# Side-chain substitutions in a minibinder against C.SfoIP

The site addressed here on the bacterial protein C.SfoIP poses a problem of mixed chemistry. A tyrosine and an isoleucine offer a little hydrophobic surface among lysines, arginines and other polar residues. Those long basic side chains have greasy stems and charged tips, so a binder can meet each with nonpolar contact, an opposite charge, or both.

Target sequence: MSEEPILKAFGKKMYSLRIELKLSQEQVAERAQLDRTYVSSVERGQRNVSLLNICKLAAALEVTPESLLANLGEYYE

Starting binder, 84 residues: SMTKEELLKAVKDYLAELKELEAKAEEPFKSMIEDEIEVVEAQIKVLESPGVDDTLVKEVESDFKGDIEDFEAQMAQAAKELAQ

Computed backbone of the complex, before any changes:
């Protein structure tokens, strides 16, 4: 399986924020109007998340898109 | 709905099963099992944290059950693709 470090890092950040809010994957999915399986896949680093979905997830997790993407640049190269 | 103690036992039992499976597995299944182990270990860490409450236990239980279903589907799909 191809693994992209930036996708893994994004997924771990999403997981941490969700746990802080005490939300299940299903609850985040409902807030973001996405499938629970999609949310699970993103947290596992299995999905290259679209800009629109980044915005939906940020809103669901009560952060800005900027905060959700912070420090991911260090995983390029 | 499971208590924290019941859920922690179930998650740890699952982790033990995954580790046994990973020891026998070949790629691509070995890498997929390793990824699942990482997820399960994170769940154990949350359940063992001093801040865990009944609300968080309920949400981890929901995740645990969904994650097993997802993992089994992913393994079955990978097996199907290799058979082609």
């Amino acid at each position: 399986m191809s693994e992209e470090p930036i996708l893994k890092a994004f997924g771990k950040k999403m997981y941490s924020l969700r746990i802080e809010l005490k939300l299940s994957q299903e609850q985040v999915a409902e807030r973001a109007q996405l499938d629970r399986t999609y949310v699970s896949s993103v947290e596992r680093g299995q999905r290259n998340v679209s800009l629109l979905n980044i915005c939906k997830l940020a809103a669901a997790l009560e952060v800005t898109p900027e905060s959700l993407l912070a420090n991911l640049g260090e995983y390029y190269e | 709905s499971m208590t924290k103690e019941e859920l922690l036992k179930a998650v740890k039992d699952y982790l033990a099963e995954l580790k046994e499976l990973e020891a026998k597995a070949e790629e691509p299944f070995k890498s997929m099992i390793e990824d699942e182990i990482e997820v399960v270990e994170a769940q154990i860490k949350v359940l063992e944290s001093p801040g865990v409450d009944d609300t968080l236990v309920k949400e981890v239980e929901s995740d645990f059950k969904g994650d097993i279903e997802d993992f089994e589907a992913q393994m079955a799909q990978a097996a199907k693709e290799l058979a082609q």

All structures and outcomes here are computed rather than measured, with each change in binding reflecting how a structure prediction rates that variant's interface.

The binder faces the target with helix 2, helix 3 and the loop between them. Each design is made from, and compared with, the best one so far, called the incumbent. Target residues are always identified as such, and all others belong to the binder.

## V46E

V46, on helix 2, rests against target Y15 and I19. Replacing it with glutamate is predicted to be strongly deleterious. The binder can no longer be placed reliably, probably because a carboxylate would have to shed water against this hydrophobic patch with little in return.

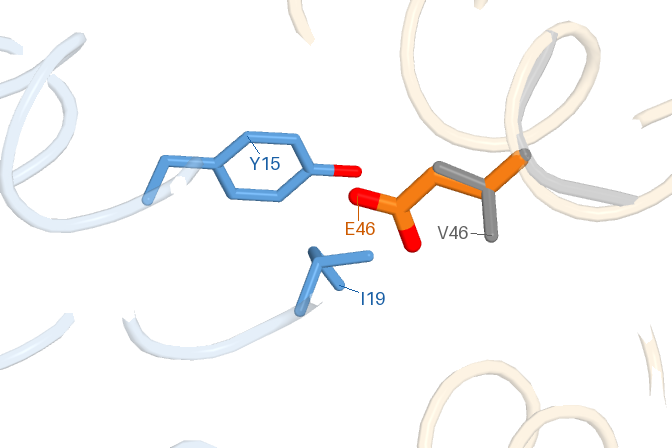
V46E is overlaid on the earlier pose beside target Y15 and I19, with the old side chain gray, the new one orange and target residues blue. Here and below, any dashes link polar atoms that lie close in one sampled model; the text goes by what most predictions agree on, which may be fewer bonds.

## D53L

The loop residue D53 lies against target K22 and forms a salt bridge with it. With leucine here, the modelled interaction gets much weaker and no dependable binding mode emerges. Leucine is similar in shape but uncharged, which suggests that the ion pair matters, although aspartate may also suit the loop's conformation.

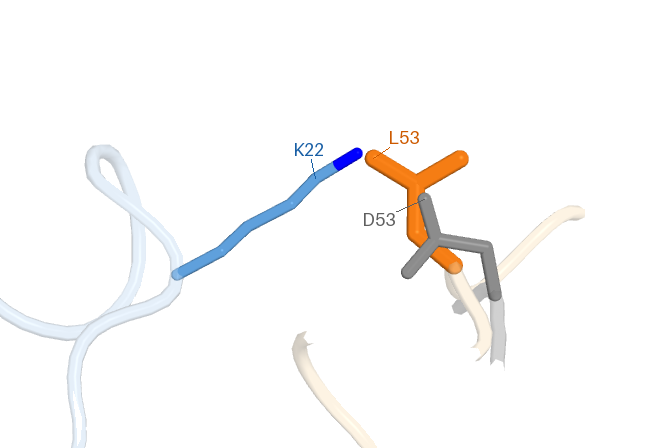
D53L is overlaid on the earlier pose next to target K22.

## L56V and E59K

On helix 3, L56 contacts target I19 and K22, while E59 lies along target L23 and S24 and hydrogen-bonds to that serine. Changing them to valine and lysine gives a far poorer predicted binder, with an uncertain pose. Valine's shorter reach and an added positive charge near a basic surface are both plausible causes, and this design cannot separate them.

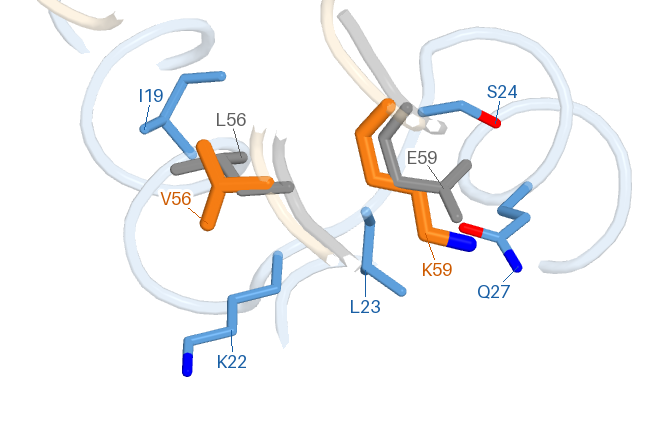
L56V and E59K are shown with target I19, K22, L23 and S24.

## L56Q

Here L56 alone changes, offering glutamine to target I19 and K22. The substitution is predicted to be deleterious. Q56 keeps target K22 but loses target I19, and close contact also lapses between V46 and target Y15 and between D53 and target K22. E59 gains contact with that lysine, but a polar amide seems a poor replacement for leucine's hydrophobic tip.

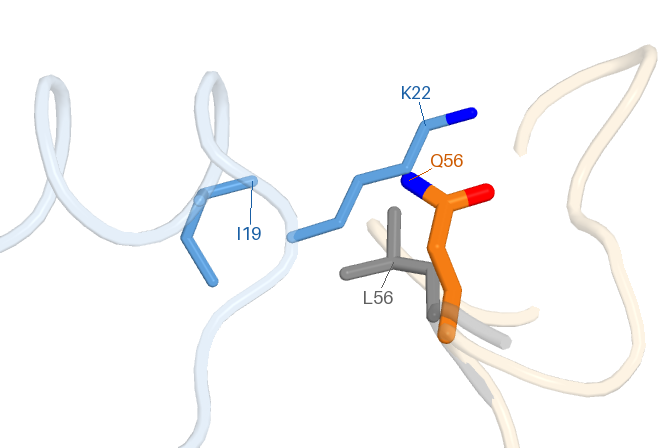
L56Q appears beside target I19 and K22.

## E38Q and V39A

In helix 2, E38 pairs with target K12 and V39 leans on target R44. When they become glutamine and alanine, the modelled interaction gets weaker, and the complex is too uncertain for contacts to be read. Either the missing charge or the missing methyl groups could be responsible.

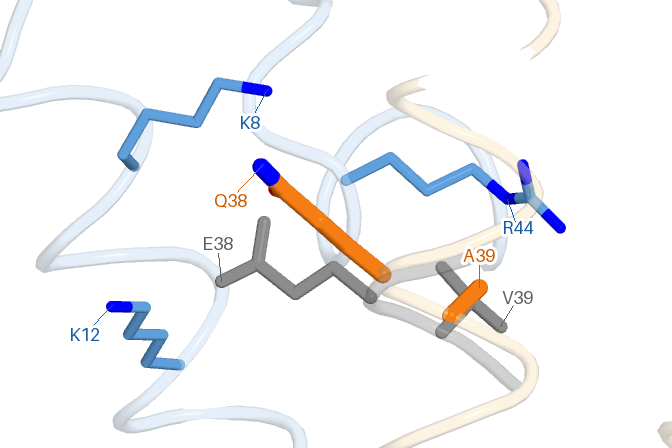
E38Q and V39A are drawn with target K8, K12 and R44.

## D35F and E59M

Phenylalanine replaces D35, the helix 2 salt-bridge partner of target K8, and methionine replaces E59 beside target L23 and S24. Together they are predicted to be neutral, so the starting design remains the incumbent.

F35 settles against target R44, M59 spreads over target I19, K22, L23 and S24, and T55 reaches target K22. However, the old salt bridge and hydrogen bond disappear, A42 leaves target Y15, and V46 leaves target Y15 and I19. The gains and losses may simply cancel.

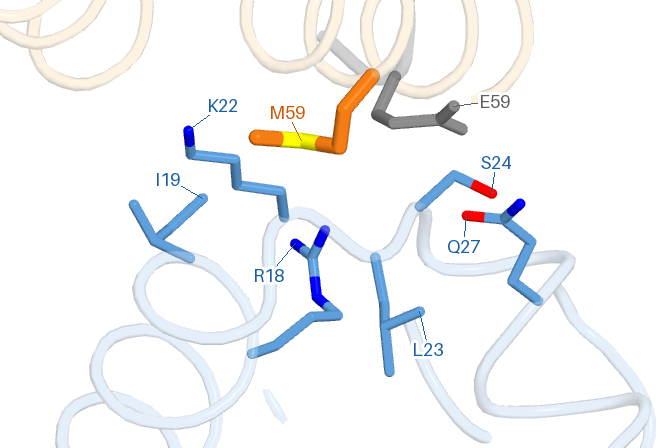
E59M is shown among target I19, K22, L23 and S24.

## S62D

S62, on helix 3, only grazes target S24 and E26. Aspartate at this position makes a much poorer predicted binder, without a well-defined pose. Repulsion from target E26 is the likely reason, since even a mostly basic surface can be locally acidic.

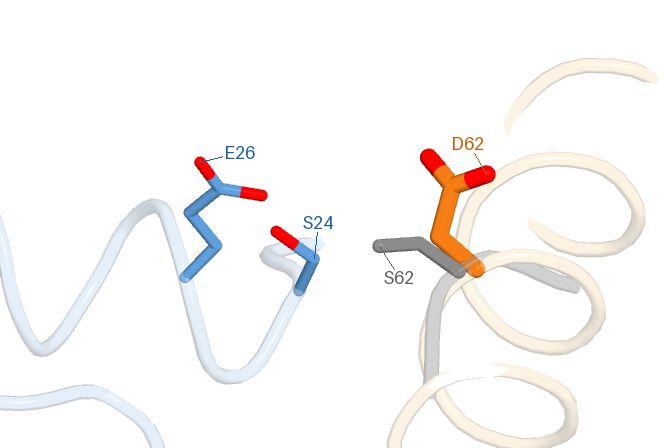
S62D is drawn near target S24 and E26.

## D35R and D53Q

D35 and D53, which form salt bridges to target K8 and K22 respectively, become arginine and glutamine. The modelled interaction gets far weaker, and the binder's placement is unresolved. Losing both ion pairs while bringing a cation toward target K8 and R44 could explain this, though neither substitution can be blamed alone.

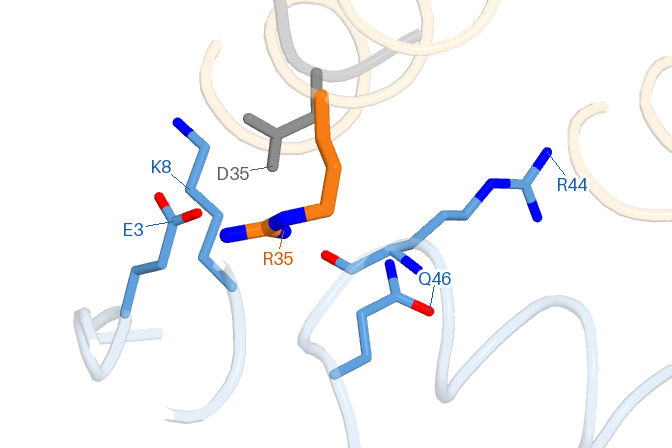
D35R appears with target E3, K8, R44 and Q46.

## D35V

This design changes only D35, exchanging the partner of target K8 for valine. The substitution is predicted to be beneficial, and the design becomes the incumbent. V35 gives up the salt bridge and sits against target R44. A compact nonpolar group beside the arginine is apparently worth more here than the ion pair.

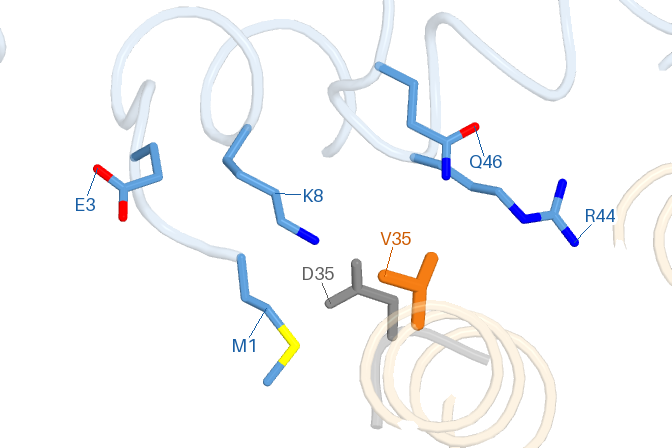
D35V is shown with target K8, R44 and Q46 nearby.

## T55E

In the incumbent, which now carries V35, T55 of helix 3 touches target K22. Glutamate in its place weakens the modelled interaction. E55 still contacts the lysine but forms no salt bridge, and the contacts do not explain the decline.

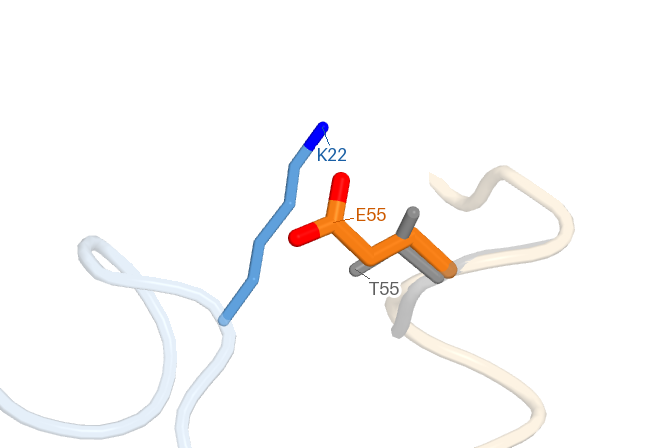
T55E is drawn beside target K22.

## D67S

D67, on helix 3, hydrogen-bonds to target S40 and pairs with target R44. Shortening it to serine is predicted to be deleterious. S67 only brushes the arginine, while new hydrogen bonds join D70 to target S40 and Q74 to target Q46. In this design, they seem not to make up for the lost contacts.

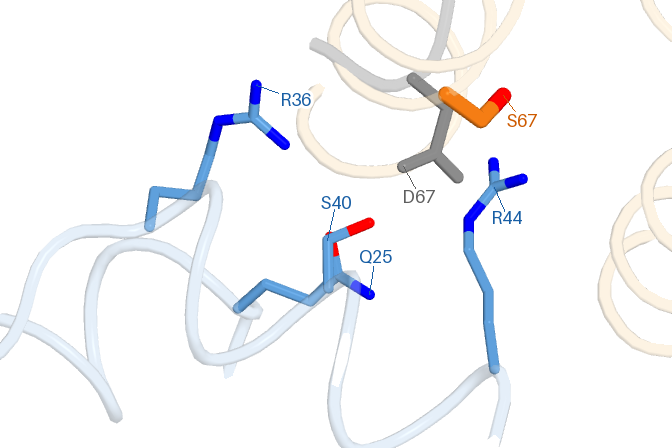
D67S appears among target Q25, R36, S40 and R44.

## S62E

S62, at the fringe of target S24 and E26, now becomes glutamate. The result is a poorer predicted binder, even though E62 makes fuller contact with target S24 and E59 regains a hydrogen bond to it. As with aspartate, an acid near target E26 is the probable cost. The longer side chain may soften it by letting the charge swing away.

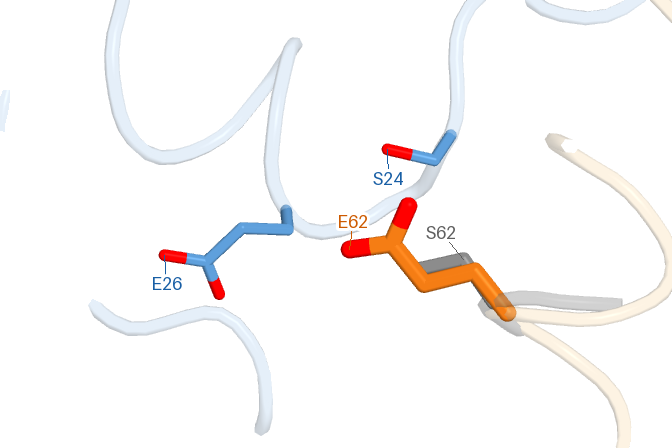
S62E is shown next to target S24 and E26.

## A42T and S62D

Threonine replaces A42, which meets target Y15 from helix 2, and aspartate replaces S62 near target S24 and E26. The pair is predicted to be strongly deleterious. T42 stays on the tyrosine, D62 skims target S24 and E59 hydrogen-bonds to that serine, but V46 loses target I19. S62D was very costly alone and may account for the result, leaving threonine's effect unknown.

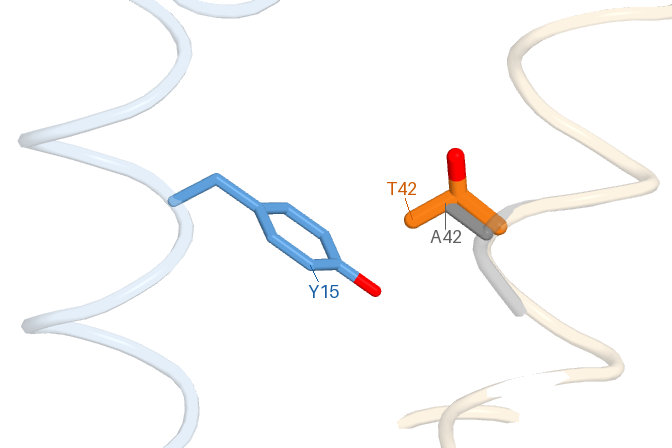
A42T is drawn against target Y15.

## E59T

In the incumbent, E59 lies along target L23 and S24 without a hydrogen bond. With threonine there, the modelled interaction gets much stronger, and E59T is carried forward with D35V.

T59 hydrogen-bonds to the backbone of target K22 and fits against target K22, L23 and S24, although V46 slips off target Y15. A short hydroxyl-bearing side chain probably suits this target loop because it can engage the main chain with little flexibility to lose and no charge to desolvate.

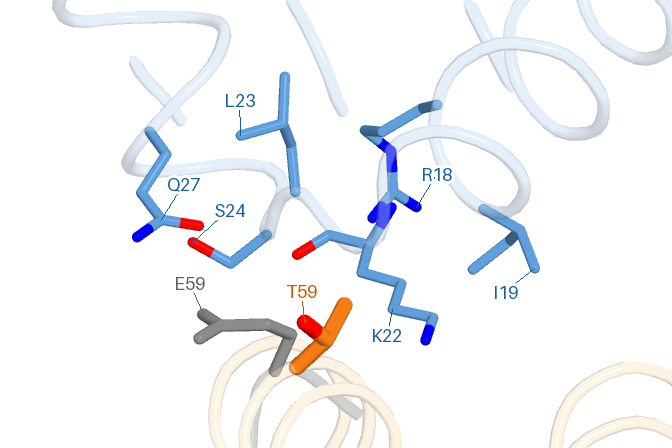
E59T appears with target K22, L23, S24 and their neighbours.

## M32I and D67A

M32, on helix 2, has no consistent contact with the target, while D67 retains its salt bridge to target R44. Substituting isoleucine and alanine yields a better predicted binder, and both join the incumbent.

I32 likewise finds no regular partner, and A67 scarcely reaches the arginine. V46 recovers target Y15, while D63 loses its close packing with target Q25. Alanine favors helices more than serine does, which might explain the contrast with D67S. However, I32 could act through the binder's own fold, and T59 is now present, so the credit cannot be assigned.

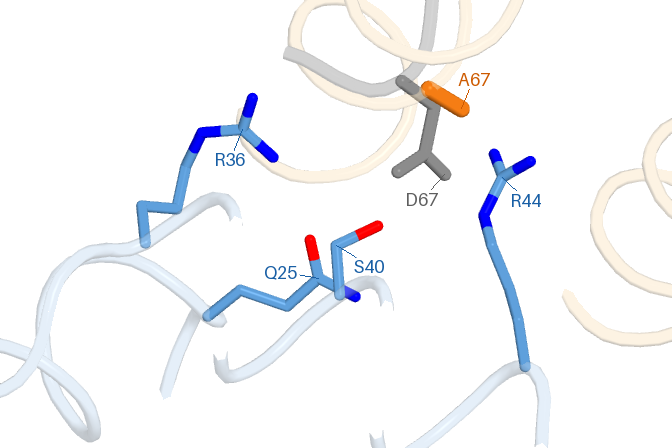
D67A is shown with target Q25, R36, S40 and R44.

## V35T

V35, resting on target R44, trades one methyl for the hydroxyl of threonine. This is predicted to be neutral, and the incumbent keeps valine. T35 makes the same contact, suggesting that a small branched shape serves here even when partly polar.

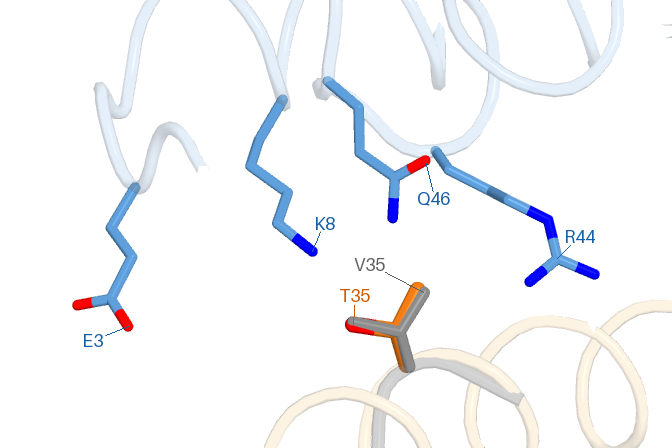
V35T is drawn among target E3, K8, R44 and Q46.

## V39S

One helical turn along, V39 also lies against target R44. Serine at this position weakens the modelled interaction. S39 makes no lasting contact, presumably because it is too small and polar to cover the arginine. That fits the earlier decline in the design containing V39A.

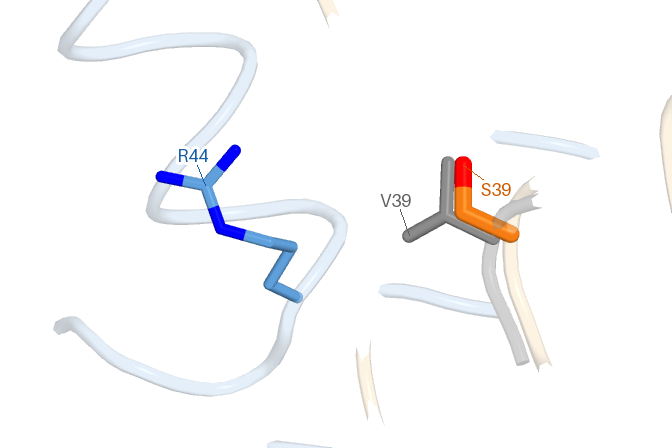
V39S appears beside target R44.

## Q43I and L56W

Q43 of helix 2, in marginal contact with target Y15, becomes isoleucine, and L56, against target I19 and K22, becomes tryptophan. The combination is predicted to be deleterious.

I43 remains marginal, W56 keeps both partners and D63 gains target S24. But V46 loses target Y15, and D53 parts from target K22, salt bridge included. The bulky indole may displace its neighbours, though its effect is not isolated.

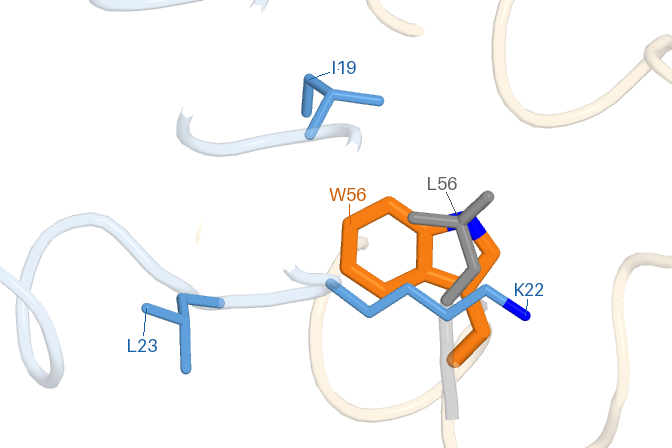
L56W is shown with target I19, K22 and L23.

## D63I

From helix 3, D63 forms a salt bridge with target R18 and a hydrogen bond to the backbone of target Q25. Isoleucine here gives a far poorer predicted binder, with no trustworthy pose. A hydrocarbon side chain can make neither interaction and would probably leave both polar groups unsatisfied.

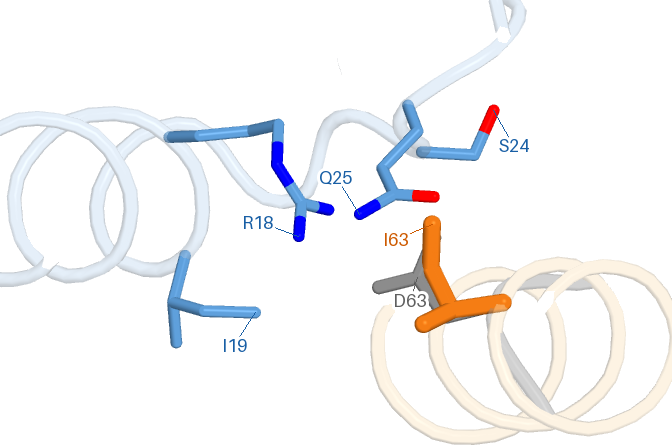
D63I is overlaid on the earlier pose near target R18, I19, S24 and Q25.

## The design with M32I, D35V, E59T and D67A

The best design overall carries these four substitutions. It is a far better predicted binder than the starting design, and its interface is modelled with confidence.

Final sequence: SMTKEELLKAVKDYLAELKELEAKAEEPFKSIIEVEIEVVEAQIKVLESPGVDDTLVKTVESDFKGAIEDFEAQMAQAAKELAQ

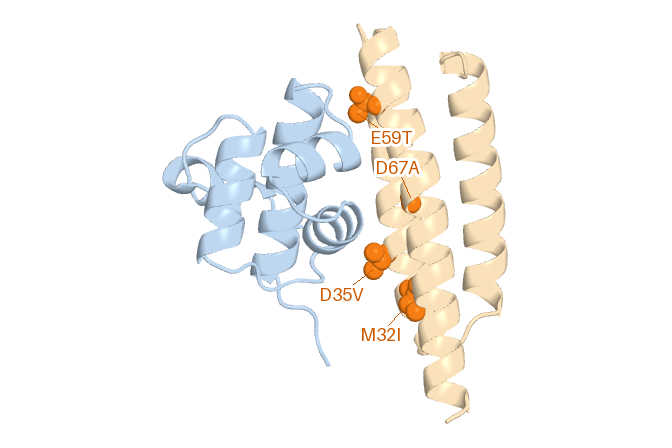
The whole final complex is shown with the target pale blue, the binder pale orange and the side chains of M32I, D35V, E59T and D67A as orange spheres.

## What this target wants from a binder

The predictions favor modestly sized nonpolar side chains over target Y15 and I19, supplied by A42, V46 and L56. Around target R44, they favor valine at binder position 39 and valine or threonine at 35, alongside a salt bridge from E36. Against the target loop from K22 to S24, the preferred residue is threonine at binder position 59, which reaches the backbone.

Acids are favored where they have well-placed partners, notably D53 with target K22, and D63 with target R18 and the backbone of target Q25. The final model also links E38 to target K8, E69 and D70 to target R36, D70 to target S40 and Q74 to target Q46, though these links are not tested individually. Binder position 67 accepts alanine, at least in the company of I32 and T59.

On the binder, the predictions argue against an acid at 46, 55 or 62, serine at 39 or 67, glutamine and possibly great bulk at 56, and hydrophobic replacements for D53 or D63. Although the site is basic overall, they favor matching each side chain to its immediate neighbours over simply adding negative charge.